The target is 5-hydroxyisourate hydrolase from Bacillaceae.

Target sequence: MSGKLTTHVLDTSIGRPASGILVELWRYEPKAGEFQKICEGRVKENGRFDKPLLEGTEMRTGRYEMLFHVYDYFQSQEVYQTEPPFYNVIPVSFGIADAAEHYHVPLLIAPGGYSTYRGS

Starting binder sequence: SFSGRVKKELRQFLRLMEQYSGEKSARNIARYIRWILDEVDKGASEEFQRQNVEEVIVLINQFLADMAARQ

Predicted complex (target, then binder):
């Protein structure tokens, strides 16, 4: 059974999911020598996607990066941000070493801080 | 039951955060716990429940560490 990749985004500054934040997923392609975009989407009202970012045959070992568009999200929430903004896009670099495992990689965000961890 | 145990644990976390109601971060964590409890009552999956309990534990540990650092 293949694993899956999921995420969840929480806005800790209001104690609610970061509804509608844009997330991009990229994978390093050794033959091309560069990261290539796999997909992108906006999380739903619960801070999650309806489907895993990767599942089935799309689960492959490799180097990955998720890009979280926090500046645009906080703009949509009418949060004051400086010029240039303190955060624009938060990258999270991670590896999938076993395509049969589940990877849950959530992001906790506020205008002045973030954290991530591997969940289950 | 699984959901029964999750709700019990979340309510204990909620009571803990309410002891720090002067702190905005604690109020936000409490707000989030209340939202999770509502989702569980609406039939949220066991995966959702497990993942969000983990998240709440992370939030609480970060909060308590911040409080200890401020002394």
């Amino acid at each position: 059974m293949s694993g899956k990749l999921t995420t969840h985004v929480l806005d800790t500054s209001i104690g609610r999911p970061a509804s509608g934040i844009l997330v991009e997923l990229w994978r390093y392609e050794p033959k091309a020598g560069e990261f290539q975009k796999i997909c992108e989407g906006r999380v739903k009202e619960n801070g999650r996607f309806d489907k895993p970012l990767l599942e089935g045959t799309e689960m492959r070992t490799g180097r990955y990066e998720m890009l979280f568009h926090v500046y645009d999200y906080f703009q949509s929430q009418e949060v004051y941000q400086t010029e240039p903004p303190f955060y624009n896009v938060i990258p999270v670099s991670f590896g999938i070493a076993d395509a049969a495992e589940h990877y849950h990689v959530p992001l906790l965000i506020a205008p002045g801080g973030y954290s991530t961890y591997r969940g289950s | 039951s699984f959901s029964g145990r999750v709700k019990k644990e979340l309510r204990q976390f909620l009571r803990l955060m309410e002891q720090y109601s002067g702190e905005k971060s604690a109020r936000n964590i409490a707000r989030y716990i209340r939202w999770i409890l509502d989702e569980v009552d609406k039939g949220a999956s066991e995966e959702f429940q497990r993942q969000n309990v983990e998240e709440v534990i992370v939030l609480i540990n970060q909060f308590l560490a911040d409080m200890a650092a401020r002394q």

All structures and binding changes described here are predictions of a computational model, not experimental observations.

Candidate 1, E54H, is predicted to diminish binding sharply relative to the starting design, its parent. In the parent, E54 on binder helix 3 hydrogen-bonds to both the side chain and the backbone of the target's S120. The variant cannot be placed on the target with confidence, so its contacts are unknown. Histidine may lack the reach and charge that let glutamate engage this serine.

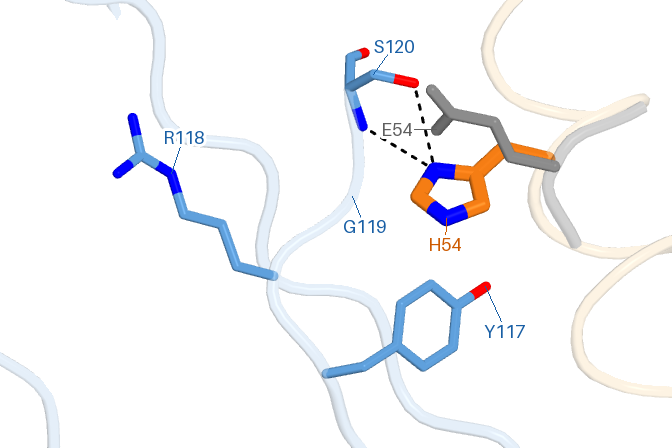
E54H beside target residues Y117, R118, G119 and S120, with the old side chain in gray, the new one in orange and the target's residues in blue. Only one of the repeated predictions is pictured each time, with dashes for its possible hydrogen bonds; the description keeps to bonds found in a majority of the models.

Candidate 2 carries Y32R+E47R, and predicted affinity decreases greatly. The parent's Y32, on helix 2, rests against target L10, G15 and P17, while E47, on helix 3, forms a salt bridge with target K4. No reliable binding arrangement emerges for the variant. One arginine would bring charge to a largely nonpolar patch and the other would face a lysine, so either could be responsible.

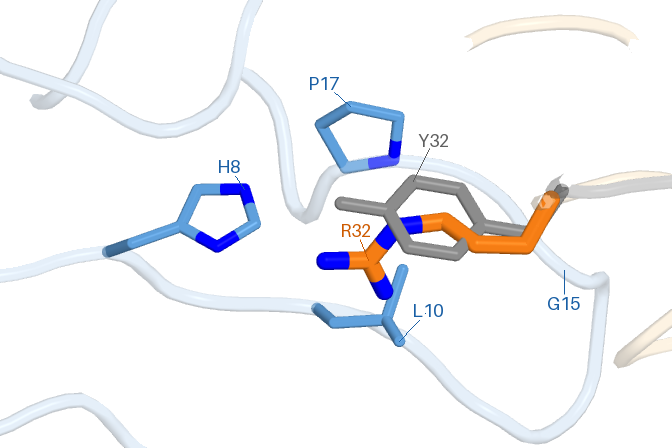
Y32R near target H8, L10, G15 and P17, with the variant superimposed on the parent's pose.

In candidate 3, K24H+W35Q is predicted to diminish binding strongly. Binder position 24, on helix 2, only grazes target S13 as either lysine or histidine. Further along that helix, W35 lies against target R16, P17 and N46, whereas glutamine merely brushes G15, R16 and P17. Other contacts shift too, including loss of the hydrogen bond from binder Q62 to target S115. Removing the broad indole surface is the likelier cause, although the pair does not isolate it.

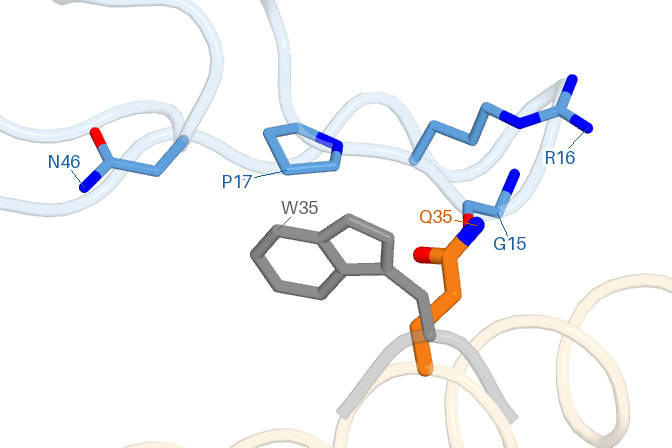
W35Q with target residues G15, R16, P17 and N46.

With R31E+V58I, candidate 4 shows a large decrease in predicted affinity. R31, on binder helix 2, hydrogen-bonds to the backbone of target I14 but sits close to the like-charged R16. Glutamate turns that apparent clash into a salt bridge and gives up the backbone bond. On helix 3, isoleucine contacts target Y117 just as V58 does. The backbone bond may be worth more than the charge pair, but a cost from isoleucine cannot be excluded.

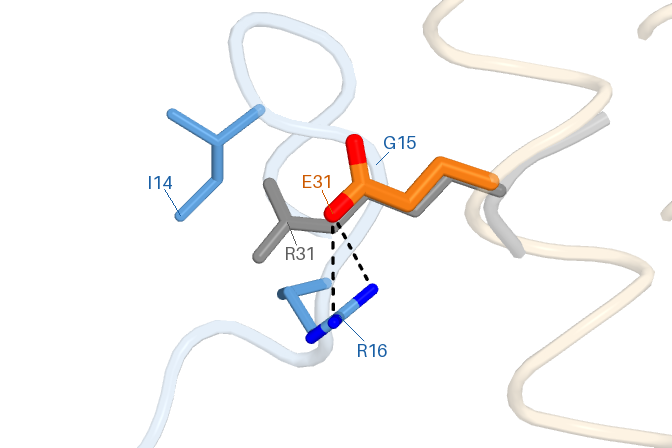
R31E with target residues I14, G15 and R16.

Candidate 5, Q62F, is predicted to diminish binding substantially. Q62, on binder helix 3, makes a hydrogen bond to target S115. Phenylalanine still touches the serine but has no polar group to offer it, which suggests that a bulky nonpolar ring is a poor replacement for the amide here.

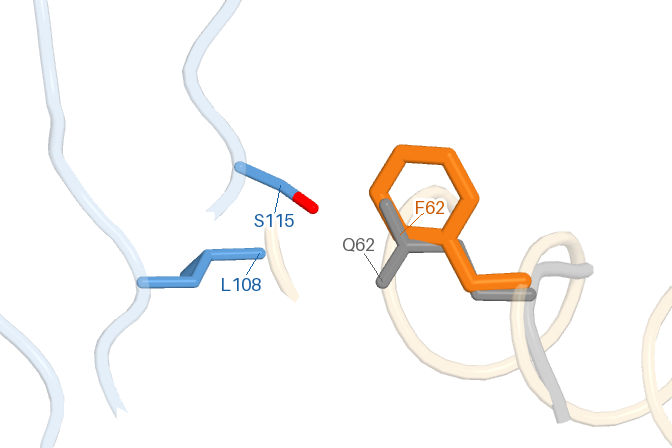
Q62F alongside target L108 and S115.

For candidate 6, E54T+E55Y, predicted affinity decreases steeply. Besides the bonds from E54 to target S120, the edits put at risk those contacts made by E55, which hydrogen-bonds to target H8 and leans on L10 and L108. The model finds no dependable placement for the variant. Threonine may be too short and tyrosine too bulky, but their effects cannot be separated.

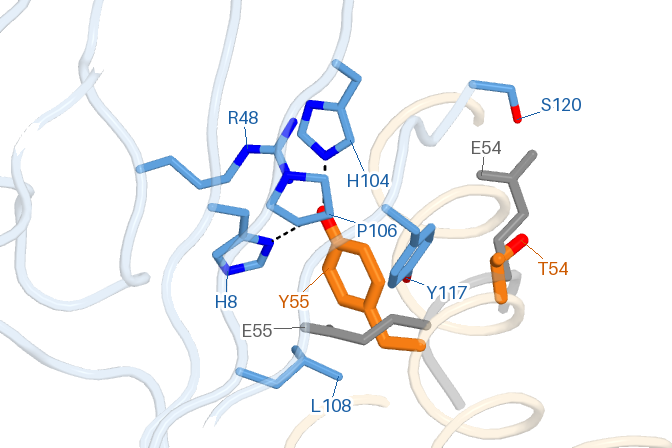
E54T+E55Y amid target H8, R48, H104, P106, L108, Y117 and S120.

Candidate 7 makes the single edit W35R and is predicted to diminish binding. Of the tryptophan's target partners, arginine retains P17 and loses R16 and N46. Binder Y32 also comes away from target G15 and P17. As with glutamine, a flexible polar side chain seems unable to cover the surface that the indole does, and a positive charge near target R16 may add to the cost.

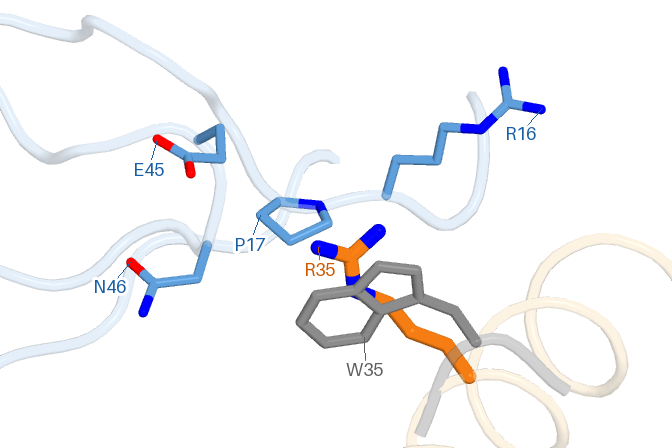
W35R with target residues R16, P17, E45 and N46.

Candidate 8, V58F+D66K, is predicted to boost binding. Where the binder's valine reaches only target Y117, phenylalanine spreads across L108, S115 and Y117. Position 66, also on helix 3, has no persistent target contact as aspartate or lysine. Fuller coverage by the ring is the plausible explanation, though the charge reversal could contribute. Both edits are carried forward in the new parent.

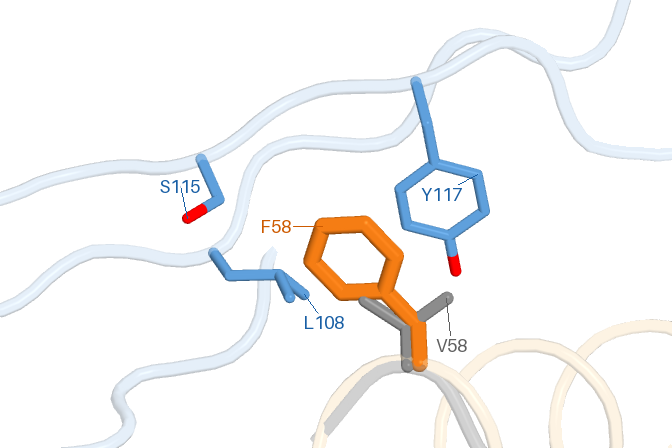
V58F beside target L108, S115 and Y117.

Predicted affinity decreases in candidate 9, Q51E. In the current parent, Q51 on helix 3 hydrogen-bonds to target R48 and H102 and lies against R48 and H104. Glutamate forms a salt bridge with R48 and keeps the H104 contact, but the bond to H102 disappears. An amide, which both donates and accepts hydrogen bonds, may fit this polar cluster better than a carboxylate.

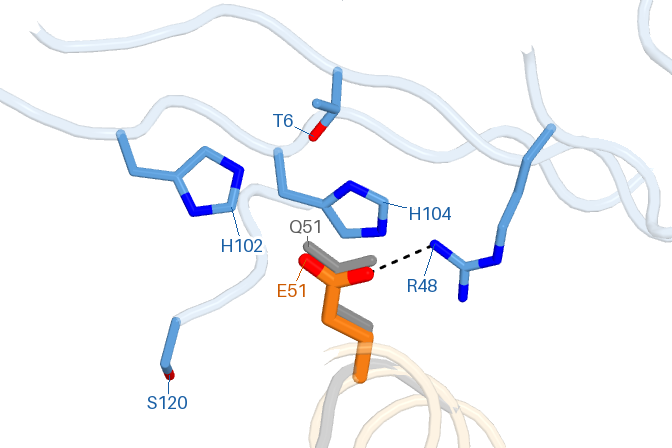
Q51E among target T6, R48, H102, H104 and S120.

Candidate 10 combines R31F+Y32V and is predicted to diminish binding markedly. Phenylalanine rests on target R16 but cannot make the arginine's hydrogen bond to the I14 backbone. Valine keeps target L10 and G15 while falling short of P17, and binder W35 loses its contact with R16. Helix 2 appears less well seated, with neither edit singled out.

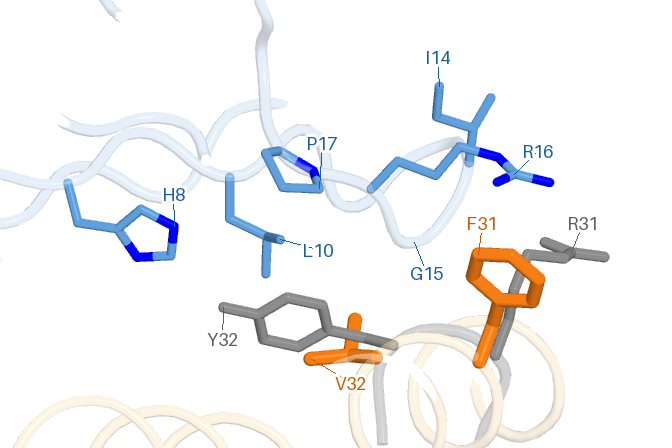
R31F+Y32V with target H8, L10, I14, G15, R16 and P17.

Q62R, in candidate 11, is predicted to diminish binding. The binder's arginine hydrogen-bonds to target S115 just as glutamine does, so the contacts do not explain the decline. Taken with Q62F, this suggests that size or charge matters here as well as the bond itself.

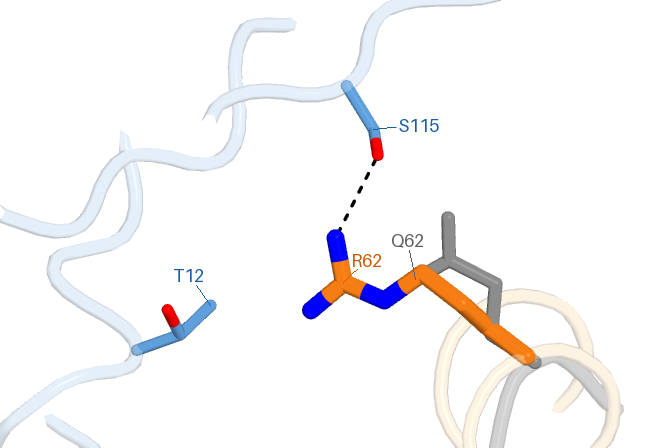
Q62R near target T12 and S115.

Candidate 12, Q51M+F58V, brings a large decrease in predicted affinity. Methionine preserves the packing against target R48 and H104 but forfeits the hydrogen bonds to R48 and H102. Restoring valine at binder position 58 gives up target L108 and S115, and binder F48 also parts from target R48. Polar and nonpolar contacts are lost together, and both losses may count.

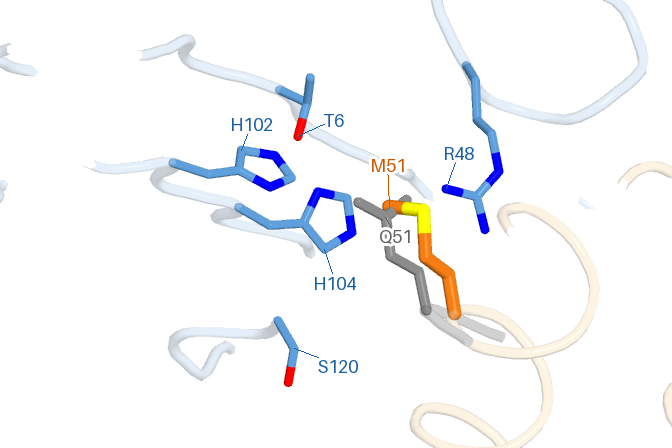
Q51M among target T6, R48, H102, H104 and S120.

In candidate 13, K24E+F58V is predicted to diminish binding severely. The binder's K24 has only a glancing contact with target S13, and glutamate has no lasting one. Valine again touches Y117 alone. Since this variant retains K66, it supports the ring at position 58 as the source of the gain in candidate 8, although K24E prevents a clean comparison.

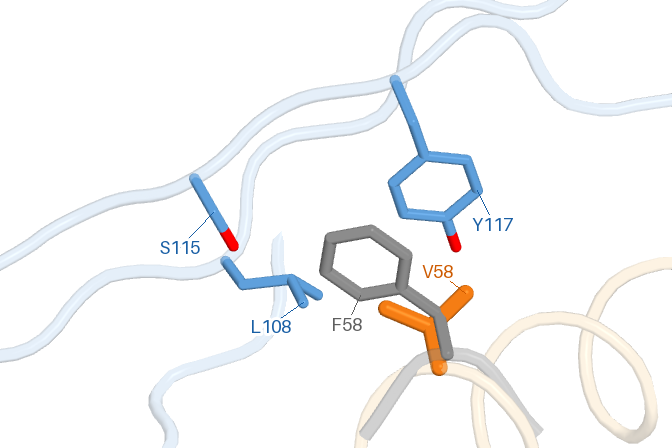
F58V beside target L108, S115 and Y117.

Candidate 14 introduces N52Y, and predicted affinity increases. N52, on binder helix 3, hydrogen-bonds to target R48. Tyrosine maintains a bond to that residue and adds packing against both R48 and H8. Nearby, binder E55 trades packing on target L10 for H8, L59 gains target T12, and Q51 no longer packs against R48. Tyrosine probably succeeds by adding a flat contact surface while preserving the polar link. This candidate becomes the parent.

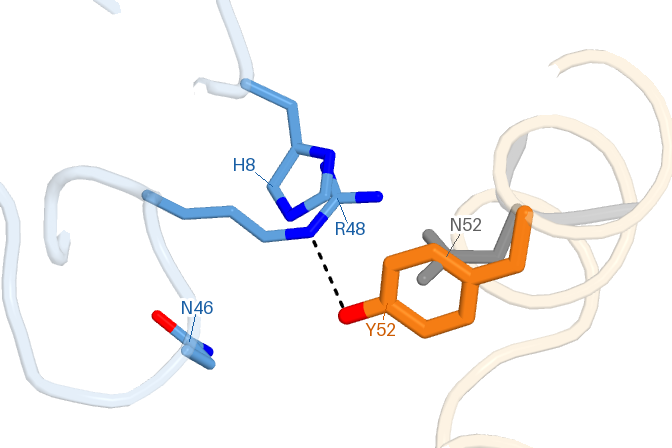
N52Y with target residues H8, N46 and R48.

With N28K+F58Y, candidate 15 leaves predicted affinity essentially unchanged. N28, on binder helix 2, hydrogen-bonds to the backbone of target T12 and S13 and touches I14. Lysine drops those bonds and lies along S13 and I14. Tyrosine at 58 keeps the phenylalanine's contacts and adds a hydrogen bond to target S115, while binder L59 loses T12. The edits could be individually neutral or could offset each other, and neither is kept.

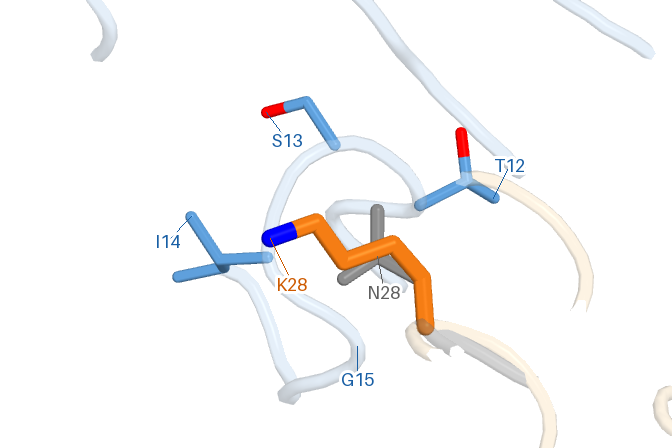
N28K beside target T12, S13, I14 and G15.

Candidate 16, F58Y alone, is predicted to leave binding about the same. The binder's ring again covers target L108, S115 and Y117 and its hydroxyl bonds to S115, while binder E55 loses its packing on H8. The new bond may only repay the cost of removing water from the hydroxyl. By comparison, N28K appears to have had little effect in candidate 15. The parent retains F58.

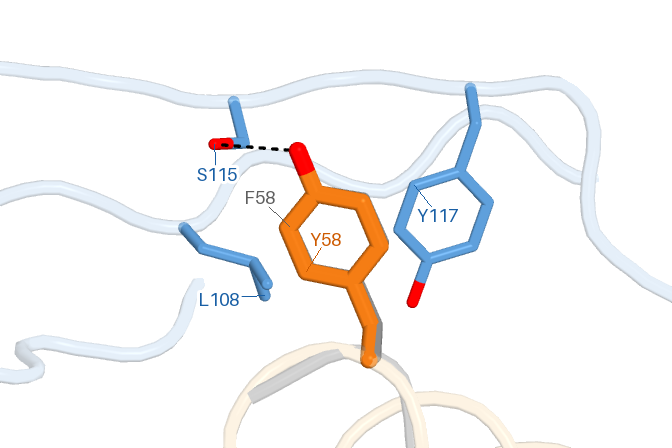
F58Y beside target L108, S115 and Y117.

For candidate 17, N28D+Q51K, predicted affinity decreases sharply. Aspartate keeps only the contact with target I14. Lysine stays against target H104 but loses the bonds that Q51 makes in this parent to R48 and the S120 backbone. Binder Y52 also loses its bond to R48 and its packing on H8, and a new bond from binder K24 to the target's S13 backbone does not compensate. A positive charge near R48 is a plausible cause, though the aspartate may contribute.

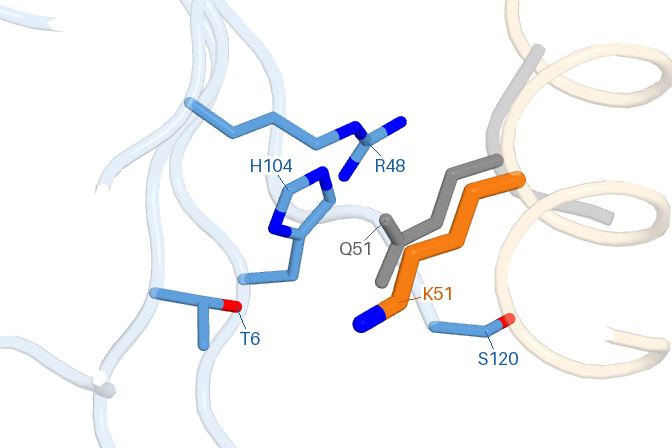
Q51K among target T6, R48, H104 and S120.

Candidate 18, N28I+F48Y, has no appreciable effect on predicted affinity. Isoleucine touches target I14 without the asparagine's backbone bonds, and tyrosine on helix 3 rests on target R48 as F48 does. Binder E55 and L59 lose contact with target L108 and T12, respectively. Unless the edits cancel, the hydrogen bonds from position 28 again appear dispensable. The parent is unchanged.

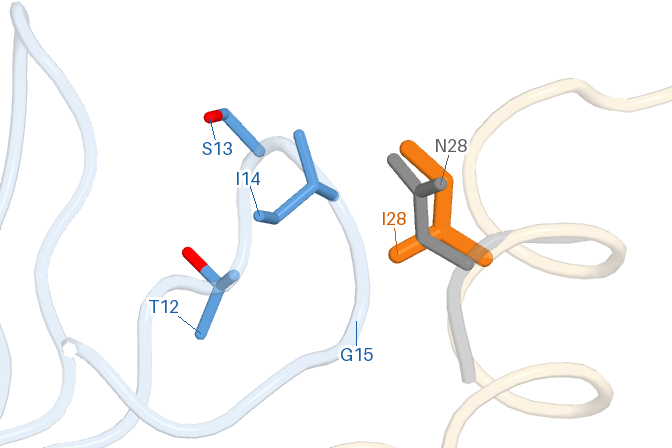
N28I beside target T12, S13, I14 and G15.

The best design overall is candidate 14, which carries N52Y+V58F+D66K. It is predicted to bind far better than the starting design, and its interface is modelled with confidence.

Final binder sequence: SFSGRVKKELRQFLRLMEQYSGEKSARNIARYIRWILDEVDKGASEEFQRQYVEEVIFLINQFLAKMAARQ

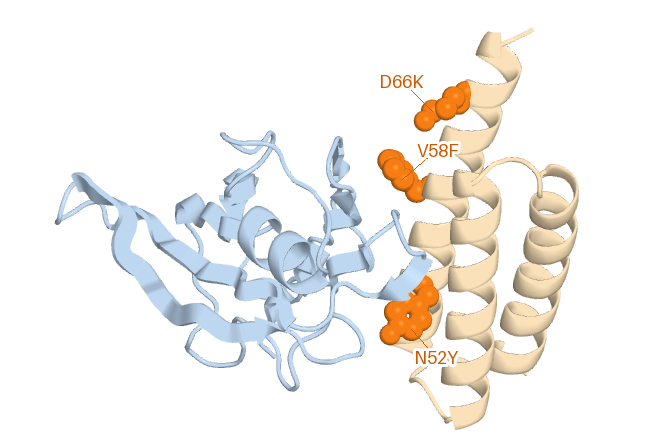
The final complex, with the target in pale blue, the binder in pale orange and the side chains that differ from the start as orange spheres.

The predictions favor a binder that combines aromatic coverage with well-placed polar groups. On helix 3, position 58 prefers phenylalanine or tyrosine over target L108, S115 and Y117, and position 52 prefers tyrosine to asparagine against target H8 and R48. Neutral glutamines fare best at 51, near target R48 and H104, and at 62, near S115. Glutamate is favored at 54 for target S120. The glutamates at 55 and 47, which engage target H8 and K4, are also worth retaining, although each was changed only alongside another edit.

On helix 2, the predictions favor tryptophan at 35 across target R16, P17 and N46. Paired edits give more tentative support to tyrosine at 32 over target L10 and G15, and to arginine at 31 for the I14 backbone. Binder position 28 appears to tolerate lysine or isoleucine, position 48 appears to accept tyrosine, and position 66 makes no stable contact.

The changes to avoid are those that shrink the aromatic side chains, replace E54, or put charged or nonpolar residues in place of the glutamines at 51 and 62. An added polar contact is not sufficient in itself: the variants with new salt bridges to target R16 or R48 lose existing hydrogen bonds and are predicted to bind more weakly, and an extra hydrogen bond to S115 brings no predicted gain.